# Fitting a minibinder to the loops of a fungal glyoxalase family protein

How do you get helices to grip a surface made mostly of loops, where prolines and small nonpolar side chains sit among charges and exposed backbone? That is the problem at this site on a glyoxalase family protein from Dikarya.

Target sequence: MPLITGIAHVNLTVPPGTLEQAASFYEGTLGLTRAPVPALQKDSLAWFDITPGEQQIHVSTNCSTKNDPKASRHPCFKLESPEKLAELREKIWAHFEKKDEASPSEADKPGAENSGAKGVEYPTRFFARDYAGNRLEFSL

Starting minibinder, 94 residues: GLADQRRYGALERELEAAREALERAIARMPPGPNKRHAQRLLRYLRQTLGFFKEYSREVLAQPGDLTAEDRAELDRYAAYMRALARLAIAVINQ

Computed backbone of the complex, before any changes:
């Protein structure tokens, strides 16, 4: 039996003072559930459940951190069906079109090829970048 | 204030009772994936209950009434824990 049994969380960095923008995207658009954090850190952390009790996205602020808008590094979120993958892609695109402060900075347009590697895999995945430039993948 | 102390004290007792009941129910589960899943939900609940206690005790120690923001945050912690408890109960009953 392997010693490591899974990923507990992935940490993403956003600009200071933008945790409510993170919540608008990660909770509002992606549908993740915002989880409580330690009280003394609630101005610098936001945690979001992917699957309650299993995995989280941890969002932290850092005044010196700049995400490279071309970086390929990213987490990949798993979706249960092509229908749910398409539904989420539509929701992320709709938020991209709103052009508000929490809108993703990049989003794969529904019906087009995904912005990752070309080939036969494009119907099983798509990509976005959040408002802070964190690249995200969504896949079956 | 006294109303805040009564409300959040009662809420803490409610959440502690739920945690204890879940611990007992999970202990009776047969080994396997469902038990491990319920145990992970319980771990999140325990952690969040710790955050709730720390936060509520800190803000209730100050003179005066809680701010609306503090009440909303404490209520959000409690709602999250109740949701975890409901999920754990669902897993236990599978």
């Amino acid at each position: 039996m392997p010693l490591i049994t899974g990923i507990a969380h992935v940490n993403l960095t956003v600009p200071p003072g933008t945790l409510e923008q993170a919540a608008s995207f990660y909770e509002g658009t992606l549908g993740l559930t915002r989880a409580p954090v330690p009280a003394l850190q609630k101005d610098s952390l936001a945690w979001f459940d992917i699957t309650p009790g299993e995995q989280q996205i941890h969002v932290s602020t850092n005044c010196s951190t700049k995400n490279d808008p071309k970086a390929s590094r990213h987490p990949c979120f798993k979706l249960e069906s092509p229908e749910k993958l398409a539904e989420l892609r539509e929701k992320i695109w709709a938020h991209f079109e709103k052009k508000d402060e929490a809108s993703p900075s990049e989003a794969d347009k529904p019906g087009a090829e995904n912005s990752g590697a070309k080939g036969v895999e494009y119907p099983t995945r798509f990509f976005a970048r959040d408002y802070a430039g964190n690249r995200l993948e969504f896949s079956l | 204030g006294l109303a805040d102390q009564r409300r959040y004290g009662a809420l803490e007792r409610e959440l502690e009772a739920a945690r204890e009941a879940l611990e007992r129910a999970i202990a009776r589960m047969p080994p396997g994936p469902n038990k491990r899943h319920a145990q992970r939900l319980l771990r999140y609940l325990r952690q969040t209950l710790g955050f709730f206690k720390e936060y509520s005790r800190e803000v209730l120690a100050q003179p005066g009434d809680l701010t609306a923001e503090d009440r909303a945050e404490l209520d959000r912690y409690a709602a999250y824990m109740r949701a975890l408890a409901r999920l754990a109960i669902a897993v236990i009953n599978q």

All structures and outcomes here are a model's predictions, plausible but untested by experiment. Each candidate is built from and compared with the baseline, the best design so far. Substitutions are always in the binder and carry forward only where stated.

## Y55W

Binder Tyr55, on helix 2, rests against target Ala39 and Lys42. With Y55W, predicted binding comes out about equal to the baseline. Tryptophan touches the same pair, so its larger ring seems to add little.

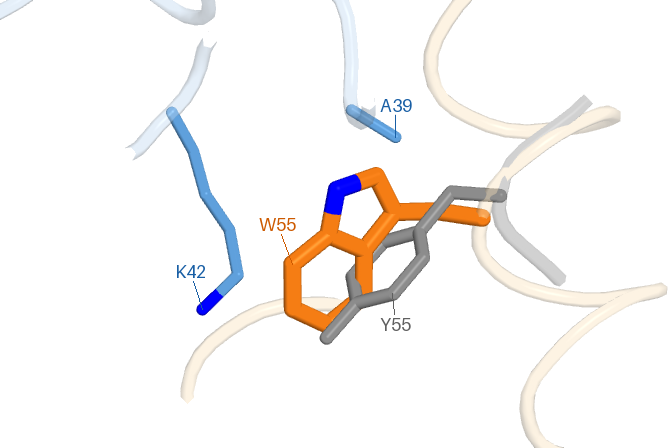
Y55W beside target Ala39 and Lys42, with the old side chain gray, the new one orange and target residues blue. Throughout, dashed lines are the polar contacts of just the one model drawn; some don't hold up in repeat predictions, and the text doesn't count them.

## F51Y and L87I

Binder Phe51, on helix 2, contacts target Pro36, Val37, Pro38 and Trp47, while Leu87, on helix 3, meets target Pro52. The double mutant is predicted to be affinity-reducing. Ile87 keeps its contact, but Tyr51 loses Trp47, and binder Tyr55 loses target Lys42. A hydroxyl may suit this nonpolar patch poorly, though neither substitution is tested alone.

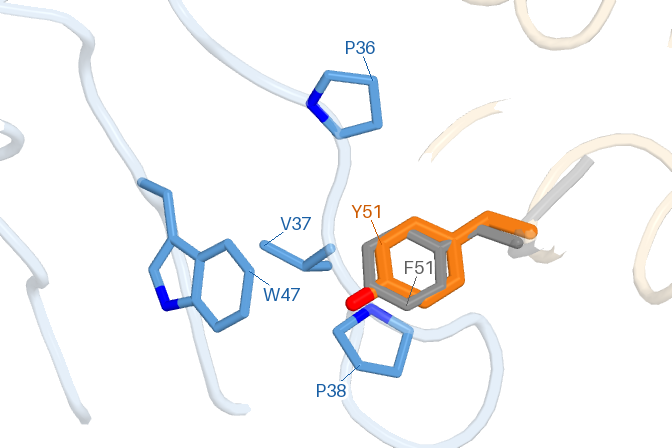
F51Y with target Pro36, Val37, Pro38 and Trp47.

## Y44R and Y80T

Binder Tyr44, on helix 2, touches target Gly53 and Gln56. Tyr80, on helix 3, covers target Ala35, Pro36 and Asp49, hydrogen-bonding to the last. Modelled engagement by this variant wanes. Arg44 forms a salt bridge with Asp49, while Thr80 reaches only Pro36. The lost ring may outweigh the new charge pair, but the two effects are entangled.

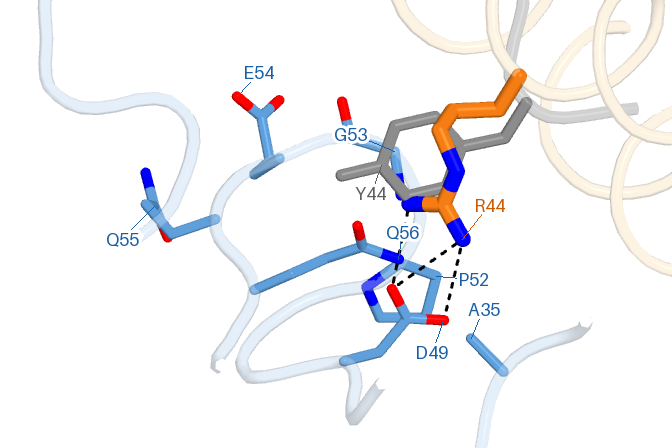
Y44R with target residues including Asp49, Gly53 and Gln56.

## L87M

Binder Leu87 leans on target Pro52. If the binder takes on L87M, its engagement is expected to be preserved. Methionine meets the same proline, suggesting that another flexible, nonpolar side chain can do this job.

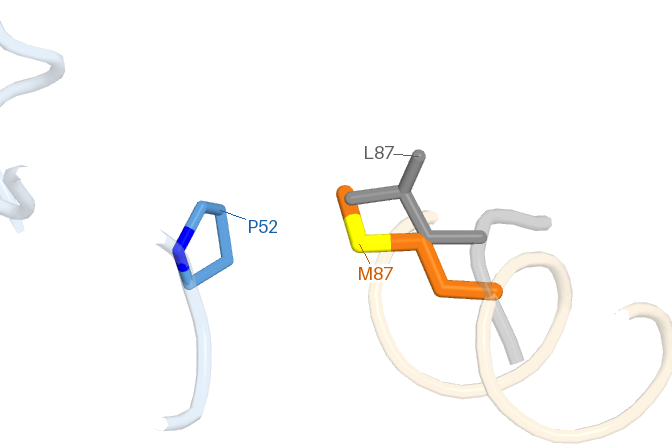
L87M next to target Pro52.

## F51Q and R76L

Binder Phe51 covers the patch around target Trp47, whereas Arg76, on helix 3, has no consistent partner. With F51Q and R76L, computed binding comes out far weaker than for the baseline. The model cannot place the binder reliably, so there are no new contacts to read. Replacing the ring with a polar amide is a plausible cause, although R76L may contribute.

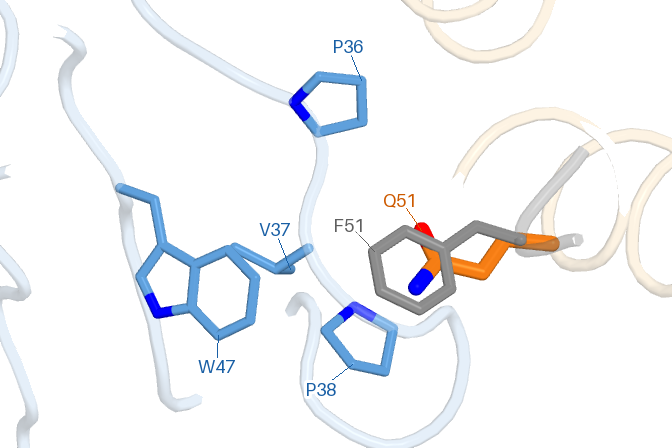
F51Q and target Pro36, Val37, Pro38 and Trp47.

## A83M

Binder Ala83, on helix 3, makes no lasting contact with the target. The prediction classes A83M as affinity-enhancing, and it joins the baseline. Methionine reaches target Thr33 and Pro52, probably filling space that alanine's methyl group leaves empty.

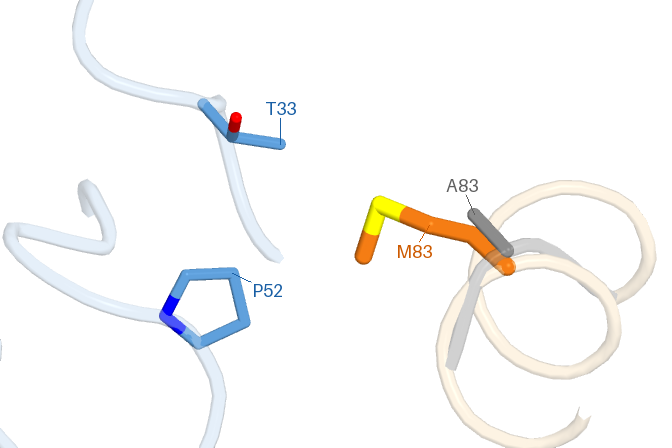
A83M with target Thr33 and Pro52.

## E73D

Binder Glu73, on helix 3, also lacks a regular partner. Predicted engagement by the E73D variant is essentially unchanged, so the baseline keeps glutamate. Aspartate does form a salt bridge with target Lys42, but the cost of drawing both charges away from water may cancel the benefit.

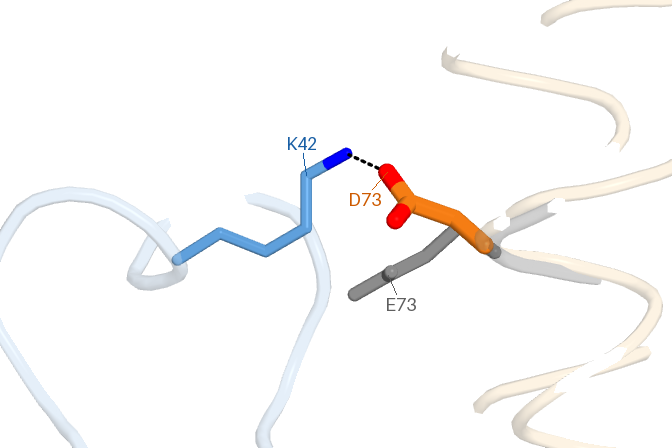
E73D near target Lys42.

## R40T and Y77L

Binder Arg40, on helix 2, forms a salt bridge with target Glu54. Tyr77, on helix 3, lies against target Pro36 and hydrogen-bonds to the backbone of target Val37. If the binder takes on both substitutions, its engagement is expected to be severely impaired. No dependable bound arrangement emerges. Threonine lacks the charge and leucine the hydroxyl, so either loss could matter.

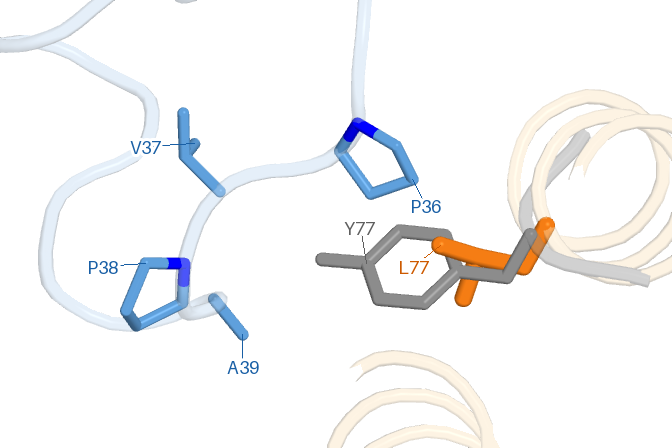
Y77L with target Pro36, Val37, Pro38 and Ala39.

## L87H

This candidate changes binder Leu87, the neighbour of target Pro52. With L87H, predicted binding comes out far weaker than for the baseline. Histidine still touches the proline, so contacts alone do not explain the drop. Since methionine is tolerated, the ring's polarity or shape may be responsible.

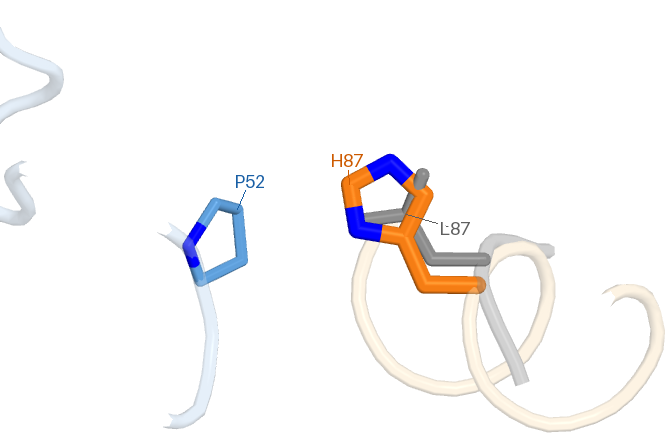
L87H beside target Pro52.

## E58L and E73D

Binder Glu58, on helix 2, only grazes target Leu40, and binder Glu73 has no stable contact. This mutant is computed to be affinity-enhancing, and both substitutions enter the baseline. Leu58 settles against Leu40, Asp73 pairs with target Lys42, and binder Tyr77 gains a hydrogen bond to the backbone of target Ala39. Because E73D alone is neutral, the gain probably comes from the nonpolar leucine or from the combination.

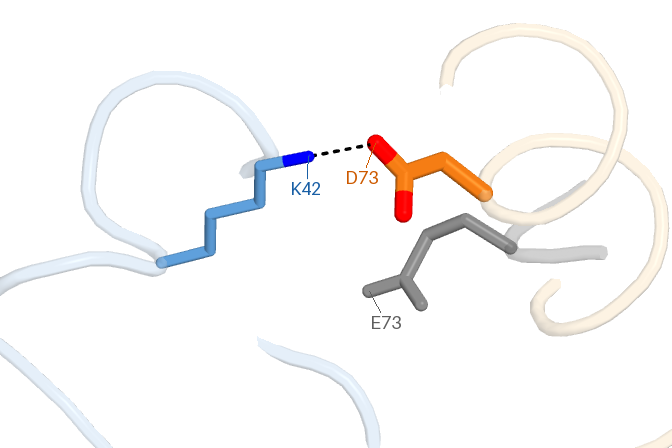
E73D alongside target Lys42.

## L41K

Binder Leu41, on helix 2, sits against target Pro52 and Gly53. Modelled engagement by the L41K variant falls sharply. Yet lysine hydrogen-bonds to the Pro52 backbone and forms a salt bridge with target Glu54. Partly burying a charge may cost more than these bonds repay, and contacts also shift elsewhere, with binder Glu69 losing a salt bridge to target Lys42.

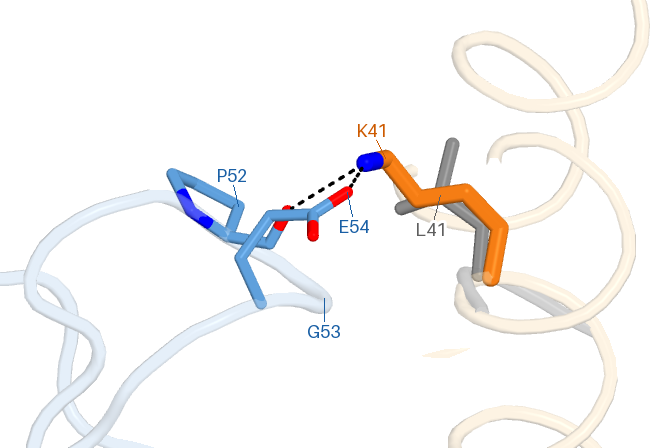
L41K with target Pro52, Gly53 and Glu54.

## Y44R

Binder Tyr44 now touches target Pro52, Gly53 and Gln56. If the binder takes on Y44R alone, its engagement is predicted to be enhanced, making this the new baseline. Arginine forms a salt bridge with target Asp49, hydrogen-bonds to the backbone of target Glu54 and retains Gln56, although binder Leu58 leaves target Leu40. A long cation seems to suit this acidic area. That points to Y80T as the liability in the earlier pairing, though the baseline has since changed.

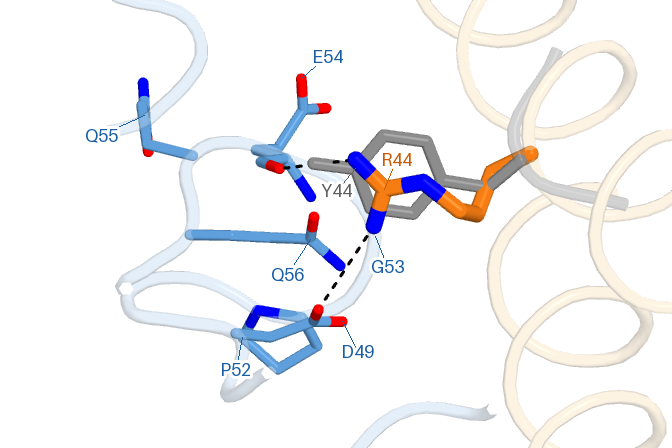
Y44R among target residues including Asp49, Glu54 and Gln56.

## Y80L

Binder Tyr80 spans target Thr33, Ala35, Pro36 and Asp49, with a hydrogen bond to the aspartate. With Y80L, computed binding comes out far weaker than for the baseline. Like threonine, leucine retains only Pro36. The position appears to need tyrosine's broad ring, its hydroxyl, or both.

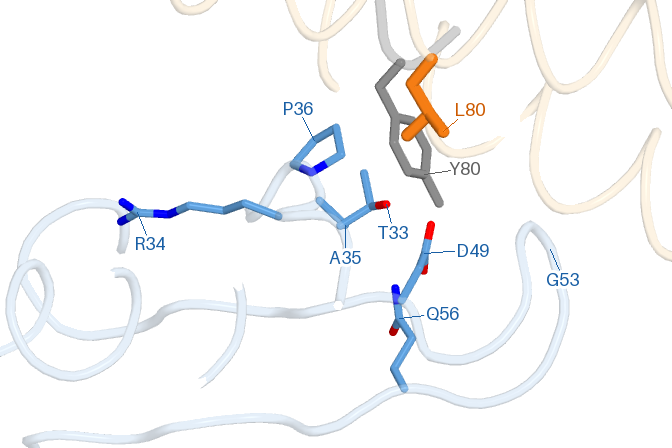
Y80L with target residues including Thr33, Ala35, Pro36 and Asp49.

## H37Y and Y77M

Binder His37, on helix 2, hydrogen-bonds to target Glu54, while binder Tyr77 holds target Pro36 and the Val37 backbone. The pair is classed as affinity-reducing in the prediction. Tyr37 touches Glu54 and bonds to the backbone of target Pro52. Met77 keeps Pro36 but loses the Val37 bond, a possible cause that cannot be separated from H37Y.

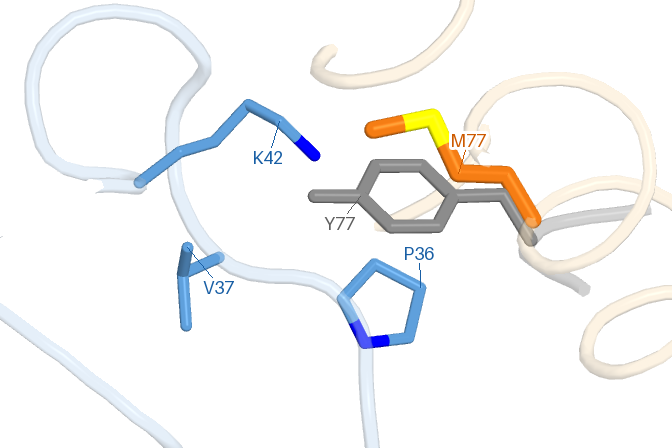
Y77M near target Pro36, Val37 and Lys42.

## T48I

Binder Thr48, on helix 2, abuts target Pro36. Predicted engagement by the T48I variant weakens. Isoleucine keeps that contact, but hydrogen bonds disappear from binder His37 to target Glu54 and from binder Glu54 to the backbone of target Ala39. The extra bulk may nudge the helix out of position.

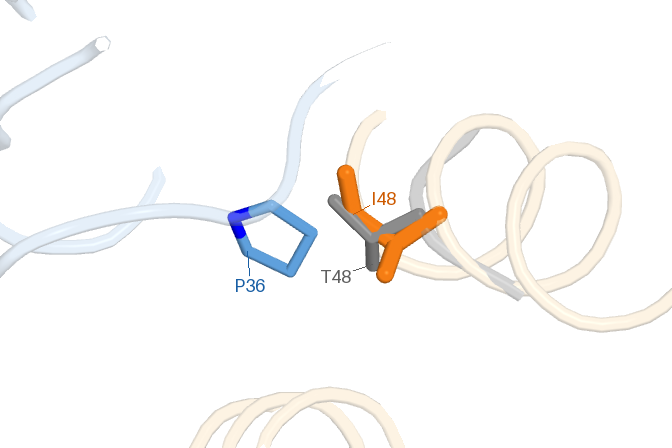
T48I against target Pro36.

## Q47L and Y77V

Binder Gln47, on helix 2, has no persistent contact, while binder Tyr77 engages target Pro36 and Val37. If the binder takes on both substitutions, its engagement is expected to suffer. Leu47 finds no partner either, and Val77 touches only Pro36. The missing backbone hydrogen bond is again a suspect, though Y77V is not isolated.

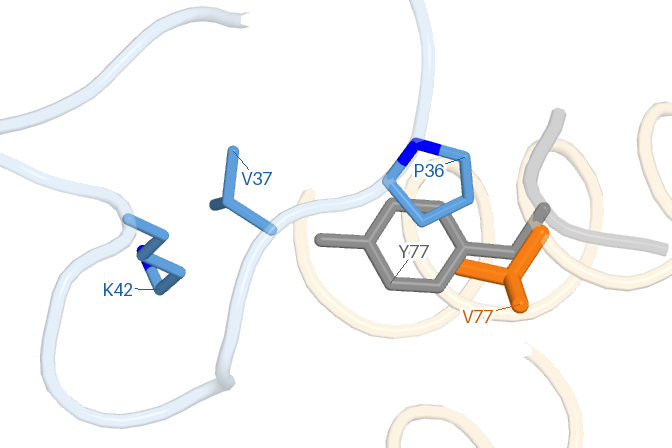
Y77V with target Pro36, Val37 and Lys42.

## H37R

Binder His37 shares a hydrogen bond with target Glu54. With H37R, modelled binding comes out about level with the baseline, so histidine stays. Arginine makes a salt bridge to the same glutamate, apparently an even trade.

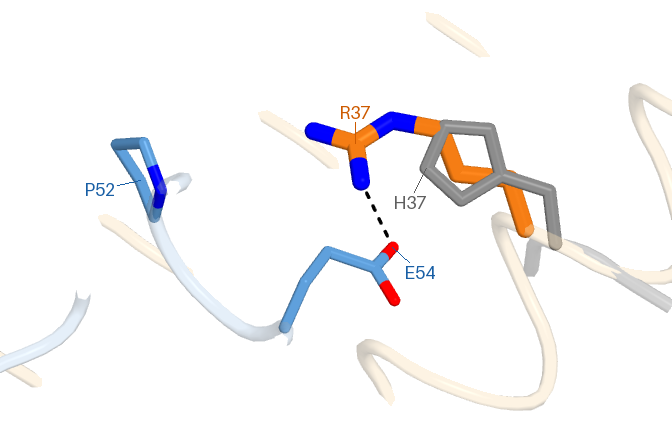
H37R beside target Pro52 and Glu54.

## F51M

Binder Phe51 nestles among target Pro36, Val37, Pro38 and Trp47. The F51M mutant is predicted to be affinity-reducing. Methionine reaches the same residues, so the partners do not explain the result. A flat, rigid ring may simply fit prolines and tryptophan better than a flexible chain does.

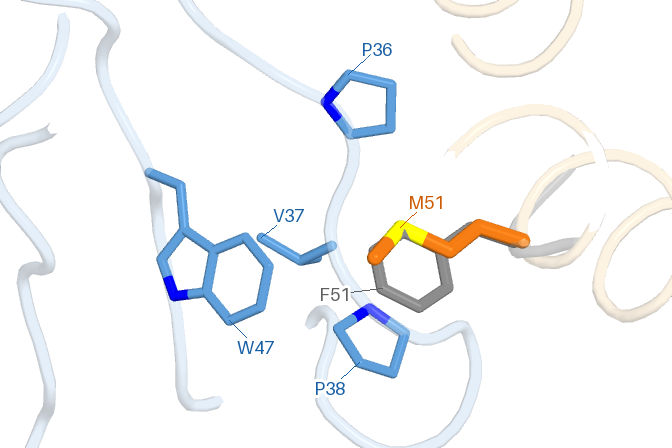
F51M amid target Pro36, Val37, Pro38 and Trp47.

## What this target wants from a binder

The best design of the series carries Y44R, E58L, E73D and A83M, and its predicted binding is far better than that of the start.

Final sequence: GLADQRRYGALERELEAAREALERAIARMPPGPNKRHAQRLLRRLRQTLGFFKEYSRLVLAQPGDLTAEDRADLDRYAAYMRMLARLAIAVINQ

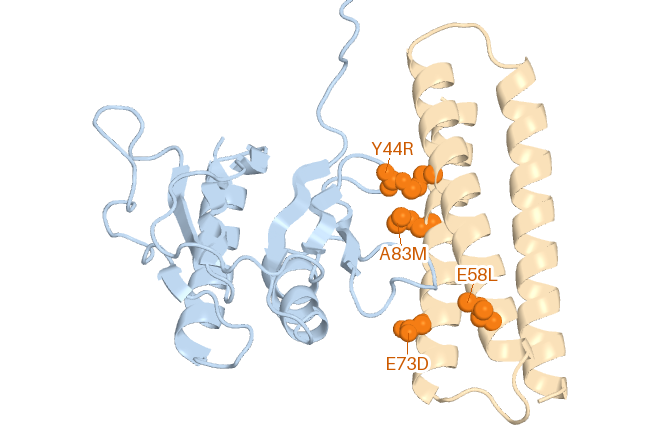
The final complex, with the target pale blue, the binder pale orange and side chains that differ from the start as orange spheres.

The predictions favor an aromatic core around target Pro36. Binder Phe51 supplies a nonpolar ring that also meets target Trp47, and binder Tyr80 combines broad packing with a hydrogen bond to target Asp49. Binder Tyr77 seems worth keeping for its backbone hydrogen bond, although it is only ever changed in pairs. At binder position 48, threonine is preferred to the bulkier isoleucine.

Around target Pro52 and Gly53, the model favors nonpolar binder side chains: leucine at 41, methionine at 83, and leucine or methionine at 87. Positive charge helps at binder position 44, facing target Asp49. Binder Leu58 and Asp73 are supported as a pair, though the leucine's contact does not persist in the final complex.

The predictions argue against trimming the core aromatics, or putting lysine at 41 or histidine at 87. They also caution against judging a substitution by its new salt bridge, since such bridges accompany better, unchanged and far worse predicted binding at this site.